The target was the Ste50 protein of Saccharomyces cerevisiae, possibly a single domain of it, and the binder was an antibody Fv.

Target sequence: GSHMNNEDFSQWSVDDVITWCISTLEVEETDPLCQRLRENDIVGDLLPELCLQDCQDLCDGDLNKAIKFKILINKMRDSKLEWKD

Starting design: VH: EVQLQESGPSLVKPSQTLSLTCSVTGDSIDDGLWSWIRKFPGNKLEYMGYIFSEDETNYHPSLKSRISITRDTSKNQYYLQLNSVTTEDTATYYCARPPPDYWGQGTSVTVSS VL: DIVLTQSPATLSVTPGDSVSLSCRASQSISKQLHWYQQKSHESPRLLIKYASELQSGIPSRFSGSGSGTDFTLSINSVETEDFGMYFCQQTRTTHLTFGGGTKLEIK

Modelled complex:
Amino acid sequence: GSHMNNEDFSQWSVDDVITWCISTLEVEETDPLCQRLRENDIVGDLLPELCLQDCQDLCDGDLNKAIKFKILINKMRDSKLEWKD
Amino acid sequence: EVQLQESGPSLVKPSQTLSLTCSVTGDSIDDGLWSWIRKFPGNKLEYMGYIFSEDETNYHPSLKSRISITRDTSKNQYYLQLNSVTTEDTATYYCARPPPDYWGQGTSVTVSS
Amino acid sequence: DIVLTQSPATLSVTPGDSVSLSCRASQSISKQLHWYQQKSHESPRLLIKYASELQSGIPSRFSGSGSGTDFTLSINSVETEDFGMYFCQQTRTTHLTFGGGTKLEIK
Repeated sequence: GSHMNNEDFSQWSVDDVITWCISTLEVEETDPLCQRLRENDIVGDLLPELCLQDCQDLCDGDLNKAIKFKILINKMRDSKLEWKD
Repeated sequence: EVQLQESGPSLVKPSQTLSLTCSVTGDSIDDGLWSWIRKFPGNKLEYMGYIFSEDETNYHPSLKSRISITRDTSKNQYYLQLNSVTTEDTATYYCARPPPDYWGQGTSVTVSS
Repeated sequence: DIVLTQSPATLSVTPGDSVSLSCRASQSISKQLHWYQQKSHESPRLLIKYASELQSGIPSRFSGSGSGTDFTLSINSVETEDFGMYFCQQTRTTHLTFGGGTKLEIK
């Protein structure tokens, strides 16, 4: 699907999720996060289901990156709910 | 700069609840791992747990039945409650924000009859 | 839980000596290991983050090394203000843990 449509992250493919991460977390596509998102088939509708530990595992144990990632997921979800209302 | 300051009683009787407050200035507590850590006599540190975004909490397994960490984002404060204390809970209690940058000054709590 | 074992428990030295403190993890924690100093009546002070990154404001006589399970904090030419407790801490999982500490004391 087309990347950068925050209003419908639930339809994001793994590649859309990775594109979003590269842009918002300012990481390279070679970052372990991008590899682990691909390896675990993390599509958009799974993002809100990730707890902090899941995010840390995806970030190869980098707690600071995991915190930032989880916060961005929460903001994205809240923006979608706000728009639907 | 981010600053954390503990407050609460210095003496608590066995079987009572220990209640502590961490007041935070210089950053919002909405995001981050806002933590409680204690140091026992004998210089052993124990990570008690944290509260994170959307009130996600994680507690040391040995404390899980007795501990509660909560927050009030409008006051920029977070709290520790430790139920049914014994003399073994005597320690210096710190609020902290890992990884791994800010600690409060610590508050000494004695559990004694 | 990830257990961090620090050794020795106590290290007695004379100012000017160079020393190394050990922290060993029960499983790999990559470089998610941090070192703190705590002097009497003070809060812990971050010295080294991510195994080897010197925290701003910490003297260059402190250094850290290691990855995986074996980590070392080194102090080149110990000064009198360096005596106190040293703790390692891991952040590889959300169940953060500390080592048991090493007391650095004057001989």

The site comprised helical residues L52, Q53, Q56, L63, N64, I67, K70, I71, N74 and K75, with loop residues C51, D60, G61 and D62. Numbering is sequential along each chain, not by an antibody scheme. All structures and binding changes came from a prediction model, and none was measured. Each mutant was built on and compared with the reference, the best design up to that point.

## Mutant 1

Heavy-chain P98→D with light-chain R92→L was predicted to impair binding. In CDR-L3, the leucine kept the backbone hydrogen bond to target Q56 and removed a positive charge near target R36, but lost the packing on target G61. In CDR-H3, D98 only grazed target I67, and neighbouring P99 left target L63. The lost packing may have outweighed any relief of repulsion.

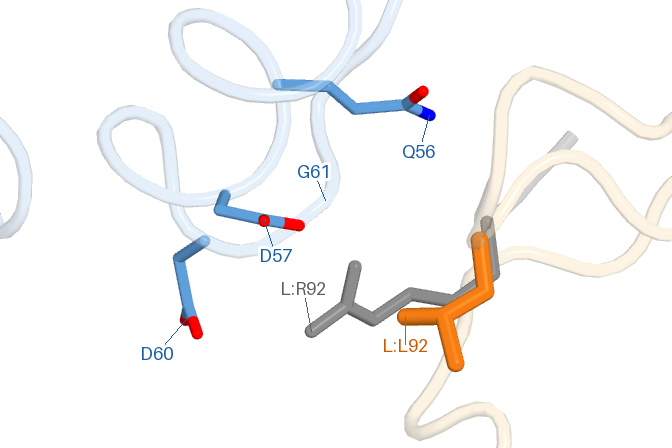
Light-chain R92→L near target Q56, D57, D60 and G61, with the old side chain gray, the new one orange and target residues blue. The close-ups each come from a single predicted structure, whose polar contacts are dashed; a bond that most other predictions lack is treated as absent in the text.

## Mutant 2

Together, heavy-chain D31→N and E56→Y were predicted to destabilize the complex severely. D31 in CDR-H1 had rested on target I71, and E56 in CDR-H2 had hydrogen-bonded to the backbone of target L52. Both edits removed a negative charge, but the mutant could not be placed reliably, so the cause remained open.

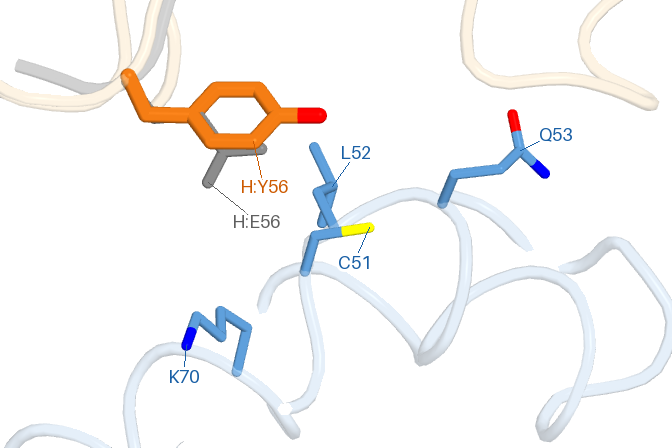
Heavy-chain E56→Y, laid onto the earlier pose, near target C51, L52, Q53 and K70.

## Mutant 3

Heavy-chain L33→E alone was predicted to impair binding greatly. The CDR-H1 leucine had packed against target I67, and no dependable pose emerged with glutamate. A carboxylate is costly to strip of water and probably suited this hydrophobic surface poorly.

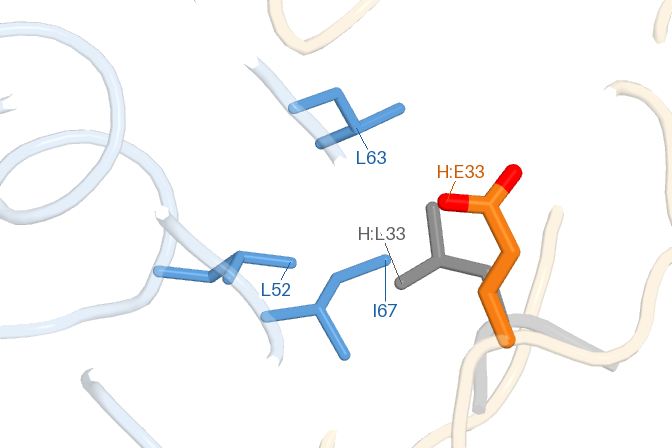
Heavy-chain L33→E, laid onto the earlier pose, near target L52, L63 and I67.

## Mutant 4

Heavy-chain E54→D left predicted binding essentially unchanged. The shorter CDR-H2 acid kept the salt bridge to target R77 and no longer lay close to the like charge of target D78. Heavy-chain S53, however, lost its hydrogen bond to target N74, and the effects may have cancelled.

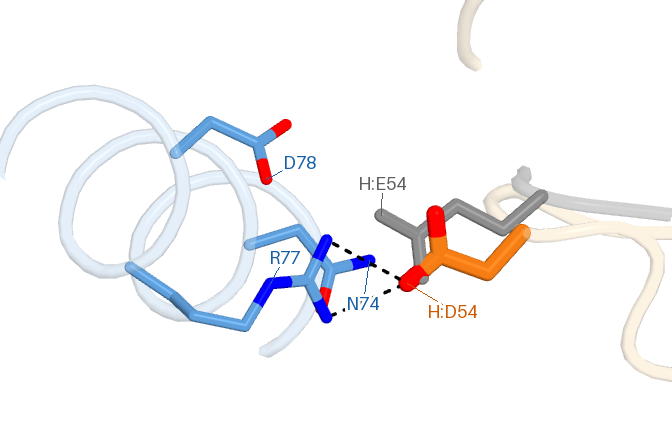
Heavy-chain E54→D near target N74, R77 and D78.

## Mutant 5

Heavy-chain E54→Y and E56→M, with light-chain T94→S, were predicted to destabilize the complex sharply. Both CDR-H2 acids were removed, including the partner of target R77. T94 in CDR-L3 had packed on target L52 and Q53 and hydrogen-bonded to Q53 and Q56; serine retains its hydroxyl but lacks its methyl group. The pose was too uncertain to show which loss mattered.

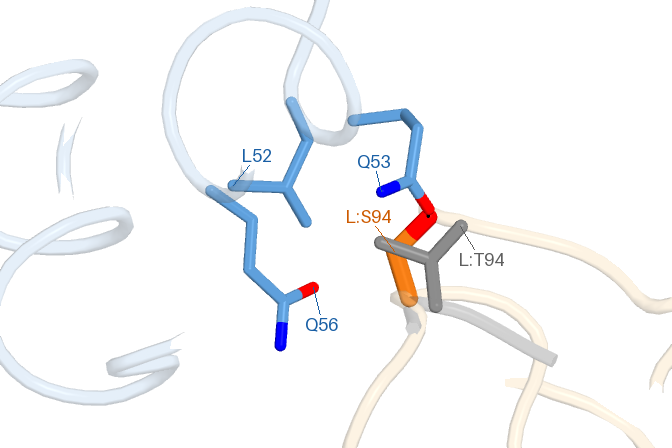
Light-chain T94→S near target L52, Q53 and Q56.

## Mutant 6

Heavy-chain E54→D with light-chain Q32→F was predicted to improve binding, and this mutant became the reference. In CDR-L1, glutamine had packed only on target G61, whereas the flat ring also covered D62. D54 held the salt bridge to target R77, and light-chain R92 no longer sat near target R36. Since E54→D alone had been neutral, the phenylalanine probably supplied the gain.

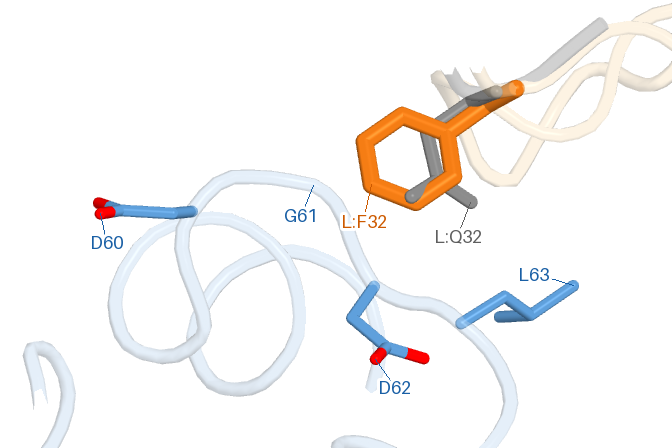
Light-chain Q32→F near target D60, G61, D62 and L63.

## Mutant 7

Combining heavy-chain G32→L with light-chain Y50→R and T94→I was predicted to impair binding severely. Isoleucine still packed on target L52 and Q53 but lost all of threonine's hydrogen bonds, including those made through the backbone. Heavy-chain L32 and light-chain R50, in CDR-L2, made only glancing contact, while heavy-chain F52 came away from target L52 and I67. Any of the edits could have contributed.

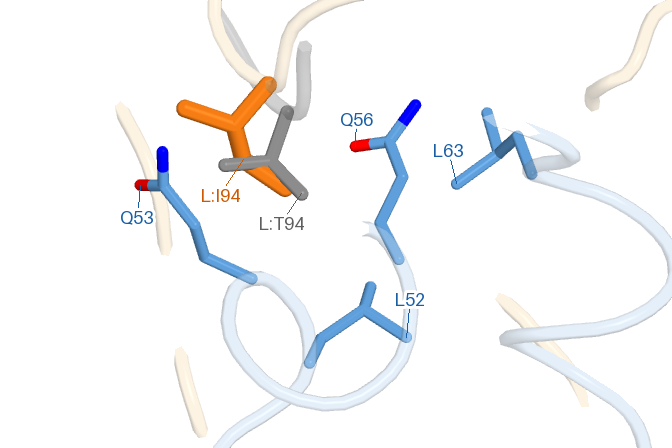
Light-chain T94→I near target L52, Q53, Q56 and L63.

## Mutant 8

Heavy-chain E56→L and light-chain T94→N were predicted to destabilize the complex greatly. E56 had packed on target C51 and L52 and bonded to the L52 backbone; leucine, with no polar tip, found no stable contact. N94 kept the backbone bonds to target Q53 and Q56 but lost the packing and side-chain bond at Q53. Heavy-chain F52 also left target L52, suggesting a general loosening there.

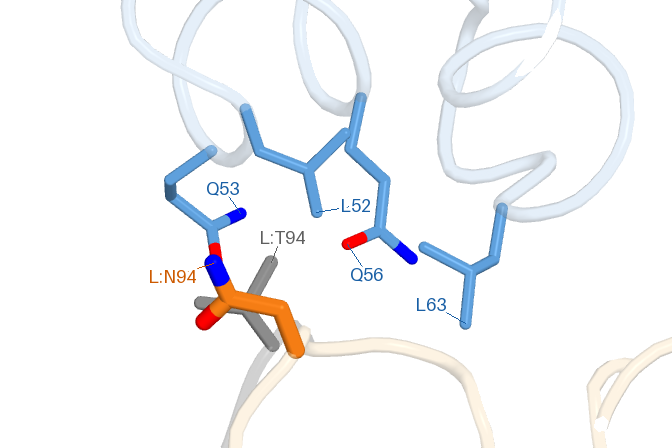
Light-chain T94→N near target L52, Q53, Q56 and L63.

## Mutant 9

Light-chain F32→L, Y50→K and T94→V were together predicted to impair binding. K50 gained a salt bridge to target D62, but L32 no longer covered that residue, and light-chain R92 left target G61. Valine, shaped like threonine but without its hydroxyl, kept the packing and the backbone bond to target Q53 while losing the other hydrogen bonds. The new ion pair apparently did not compensate.

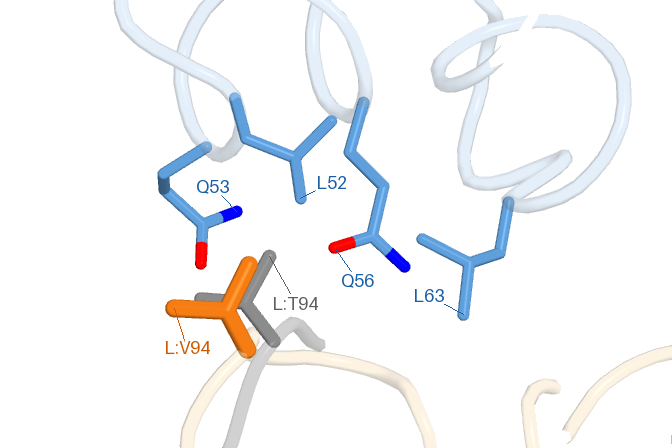
Light-chain T94→V near target L52, Q53, Q56 and L63.

## Mutant 10

Heavy-chain G32→A, F52→L and P98→D were predicted to stabilize the complex, and all were carried forward. The new CDR-H2 leucine kept target L52 and K70 but released I67 and I71, and heavy-chain D31 also left I71. Heavy-chain D54 and E56 both gained salt bridges to target K70, and D54 packed on target N74. A32 and D98 only brushed the target. The smaller residue at position 52 may have let the acids approach the lysine, although no edit was tested alone.

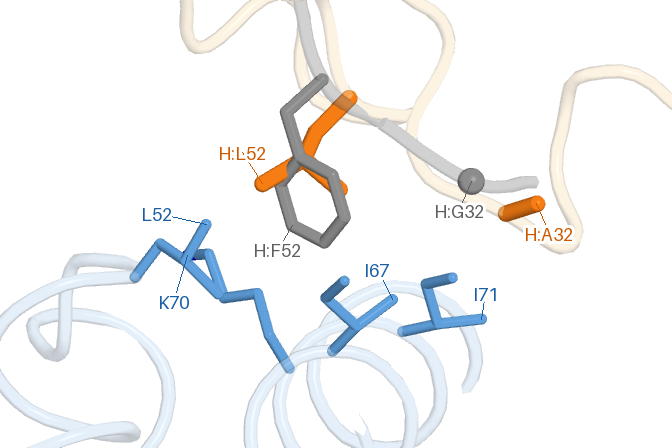
Heavy-chain F52→L and G32→A near target L52, I67, K70 and I71.

## Mutant 11

The single edit heavy-chain N58→Y was predicted to destabilize the complex. Neither side chain made lasting contact from this CDR-H2 position, and heavy-chain L52 actually gained packing on target I71. The contacts did not explain the result.

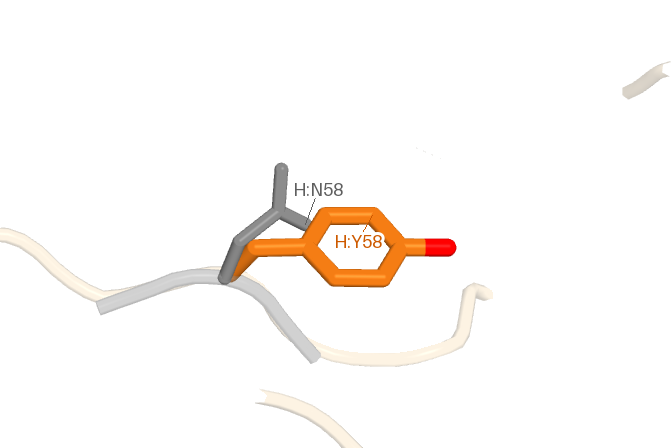
Heavy-chain N58→Y, with no target residue close enough to be drawn.

## Mutant 12

Heavy-chain D31→N with light-chain F32→Y and T93→S made no appreciable difference to predicted binding, and the reference stood. Y32 preserved the ring packing and added a hydrogen bond to the backbone of target D60. The salt bridge that D31 made with target K75 in the reference became a hydrogen bond, and heavy-chain D54 lost target R77. Light-chain position 93 stayed marginal to target Q56. Gains and losses may have balanced.

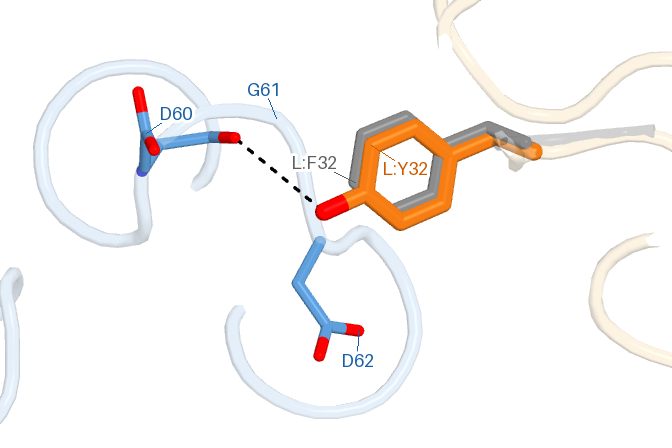
Light-chain F32→Y near target D60, G61 and D62.

## Mutant 13

With heavy-chain L52→Y and P99→L and light-chain T94→Q, the predicted stability of the complex was about the same, and the edits were not kept. Y52 added packing on target I67, and L99 stayed on target N64. Q94 lost the packing on target Q53 but hydrogen-bonded to both Q53 and Q56, perhaps substituting for threonine's polar role. Light-chain Y50 gained packing on target D62, while heavy-chain D54 lost target K70 and neared D78, and heavy-chain Y50 and E56 lost some packing.

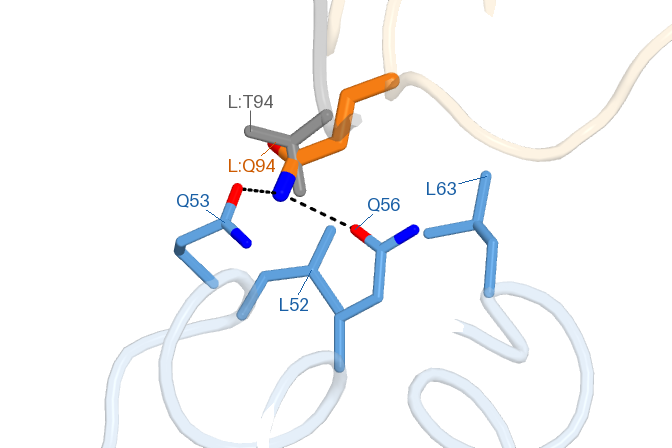
Light-chain T94→Q near target L52, Q53, Q56 and L63.

## Mutant 14

Heavy-chain P99→V was predicted to improve binding and gave a new reference. Proline had packed only on target N64, whereas valine also reached L63, and light-chain Y50 settled against target D62. The compact, branched side chain probably fitted the hydrophobic surface beside CDR-H3 better; the leucine in mutant 13 had not made this L63 contact.

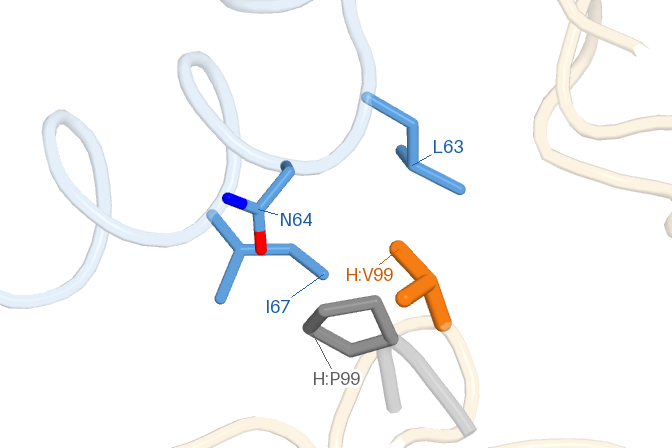
Heavy-chain P99→V near target L63, N64 and I67.

## Mutant 15

Heavy-chain L33→Q and light-chain Y50→W were predicted to impair binding greatly. Tyrosine had both packed on and hydrogen-bonded to target D62; tryptophan, larger and without the hydroxyl, lay on N64 instead. Light-chain L96 lost target L63. Q33 still touched target I67, but its amide may have suited that surface poorly, echoing mutant 3.

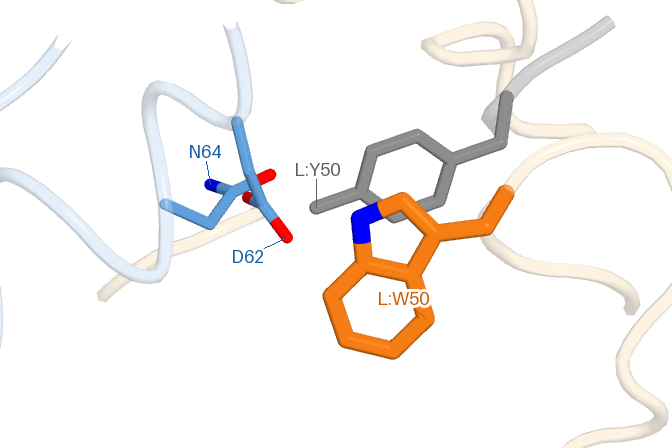
Light-chain Y50→W near target D62 and N64.

## Mutant 16

Heavy-chain D30→Y with S53→G was predicted to destabilize the complex. Position 30 in CDR-H1 remained peripheral, skimming target I71 and D78 rather than I71 and K75. Glycine removed the serine's hydrogen bond to target N74, although heavy-chain D54 formed one in its place. Added loop flexibility, or the loss of an acid near K75, may have been responsible.

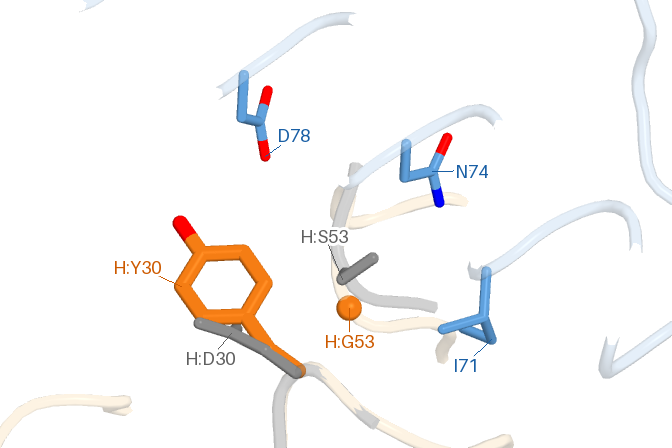
Heavy-chain D30→Y and S53→G near target I71, N74 and D78.

## Mutant 17

Pairing heavy-chain Y50→V with light-chain F32→L was predicted to impair binding severely. The CDR-H2 tyrosine had packed on target L52, and the much shorter valine made no steady contact. Light-chain L32 still covered target G61 and D62. The clearest loss was therefore at heavy-chain position 50, though the edits were not separated.

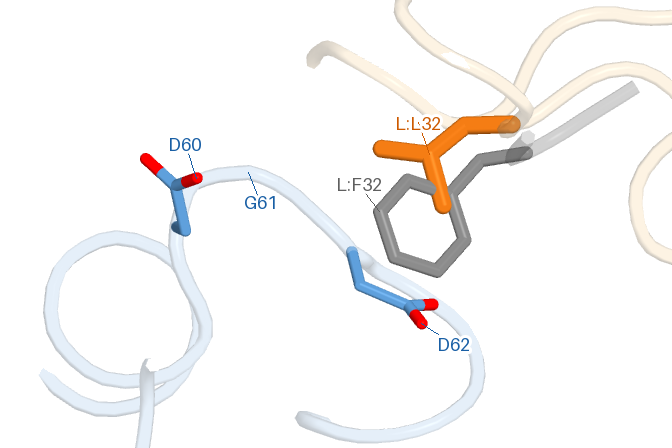
Light-chain F32→L, with the old binder laid onto the new pose, near target D60, G61 and D62.

## Mutant 18

Heavy-chain D31→E and L52→F, with light-chain L96→I, were predicted to destabilize the complex greatly. E31 kept the salt bridge to target K75, and I96 in CDR-L3 stayed on target L63. The restored phenylalanine traded target L52 for I67 and I71, and heavy-chain E56 lost its salt bridge to target K70. This partly reversed the changes in mutant 10, consistent with a ring at position 52 hindering the ion pairs, though the other edits may have contributed.

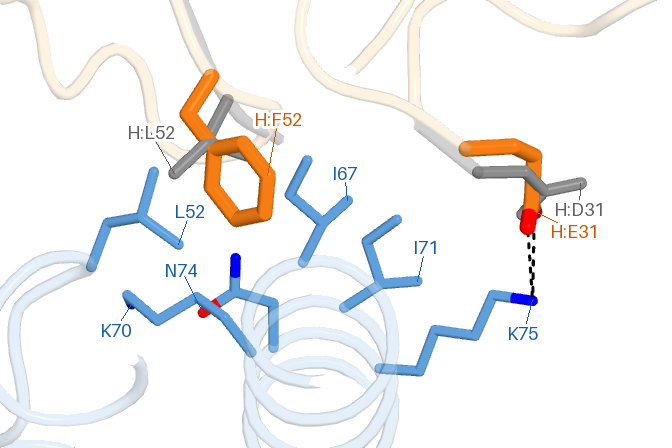
Heavy-chain L52→F and D31→E near target L52, I67, K70, I71, N74 and K75.

## Final design and preferences of the site

Mutant 14 was the best design overall. It carried heavy-chain G32→A, F52→L, E54→D, P98→D and P99→V with light-chain Q32→F. Its interface was modelled with confidence, and its predicted binding was far better than that of the starting design.

Final design: VH: EVQLQESGPSLVKPSQTLSLTCSVTGDSIDDALWSWIRKFPGNKLEYMGYILSDDETNYHPSLKSRISITRDTSKNQYYLQLNSVTTEDTATYYCARDVPDYWGQGTSVTVSS VL: DIVLTQSPATLSVTPGDSVSLSCRASQSISKFLHWYQQKSHESPRLLIKYASELQSGIPSRFSGSGSGTDFTLSINSVETEDFGMYFCQQTRTTHLTFGGGTKLEIK

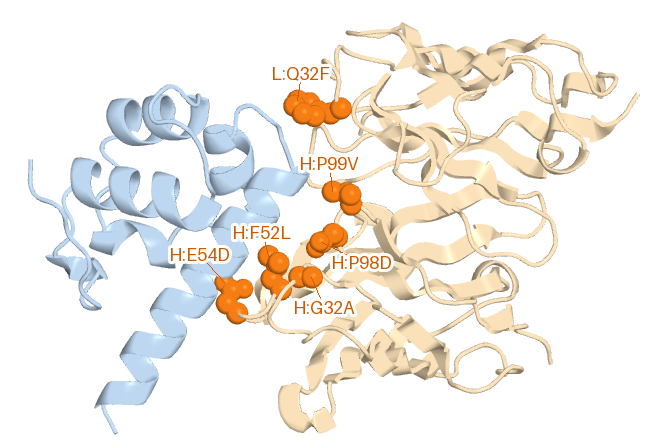
The whole final complex, with the target pale blue, the binder pale orange and side chains that differ from the start as orange spheres.

The predictions favored hydrophobic cover for target L52, L63 and I67, supplied by heavy-chain L33, Y50, L52 and V99 and light-chain L96. Around this patch they favored polar partners: heavy-chain D54 and E56 for target K70, heavy-chain D31 for target K75, and heavy-chain S53 for target N74. The target's G61–D62 loop was best served by an aromatic ring at light-chain position 32 and tyrosine at light-chain position 50. Target Q53 and Q56 were held by CDR-L3 backbone bonds and a hydrogen-bonding side chain at light-chain position 94, preferably threonine, with glutamine apparently tolerated.

The predictions disfavored a negative charge at heavy-chain position 33 and tyrosine at heavy-chain position 58, each tested alone. On the weaker evidence of combined edits, they also argued against removing the acid at heavy-chain position 56, shortening heavy-chain Y50, replacing light-chain Y50, or placing a purely hydrophobic side chain at light-chain position 94.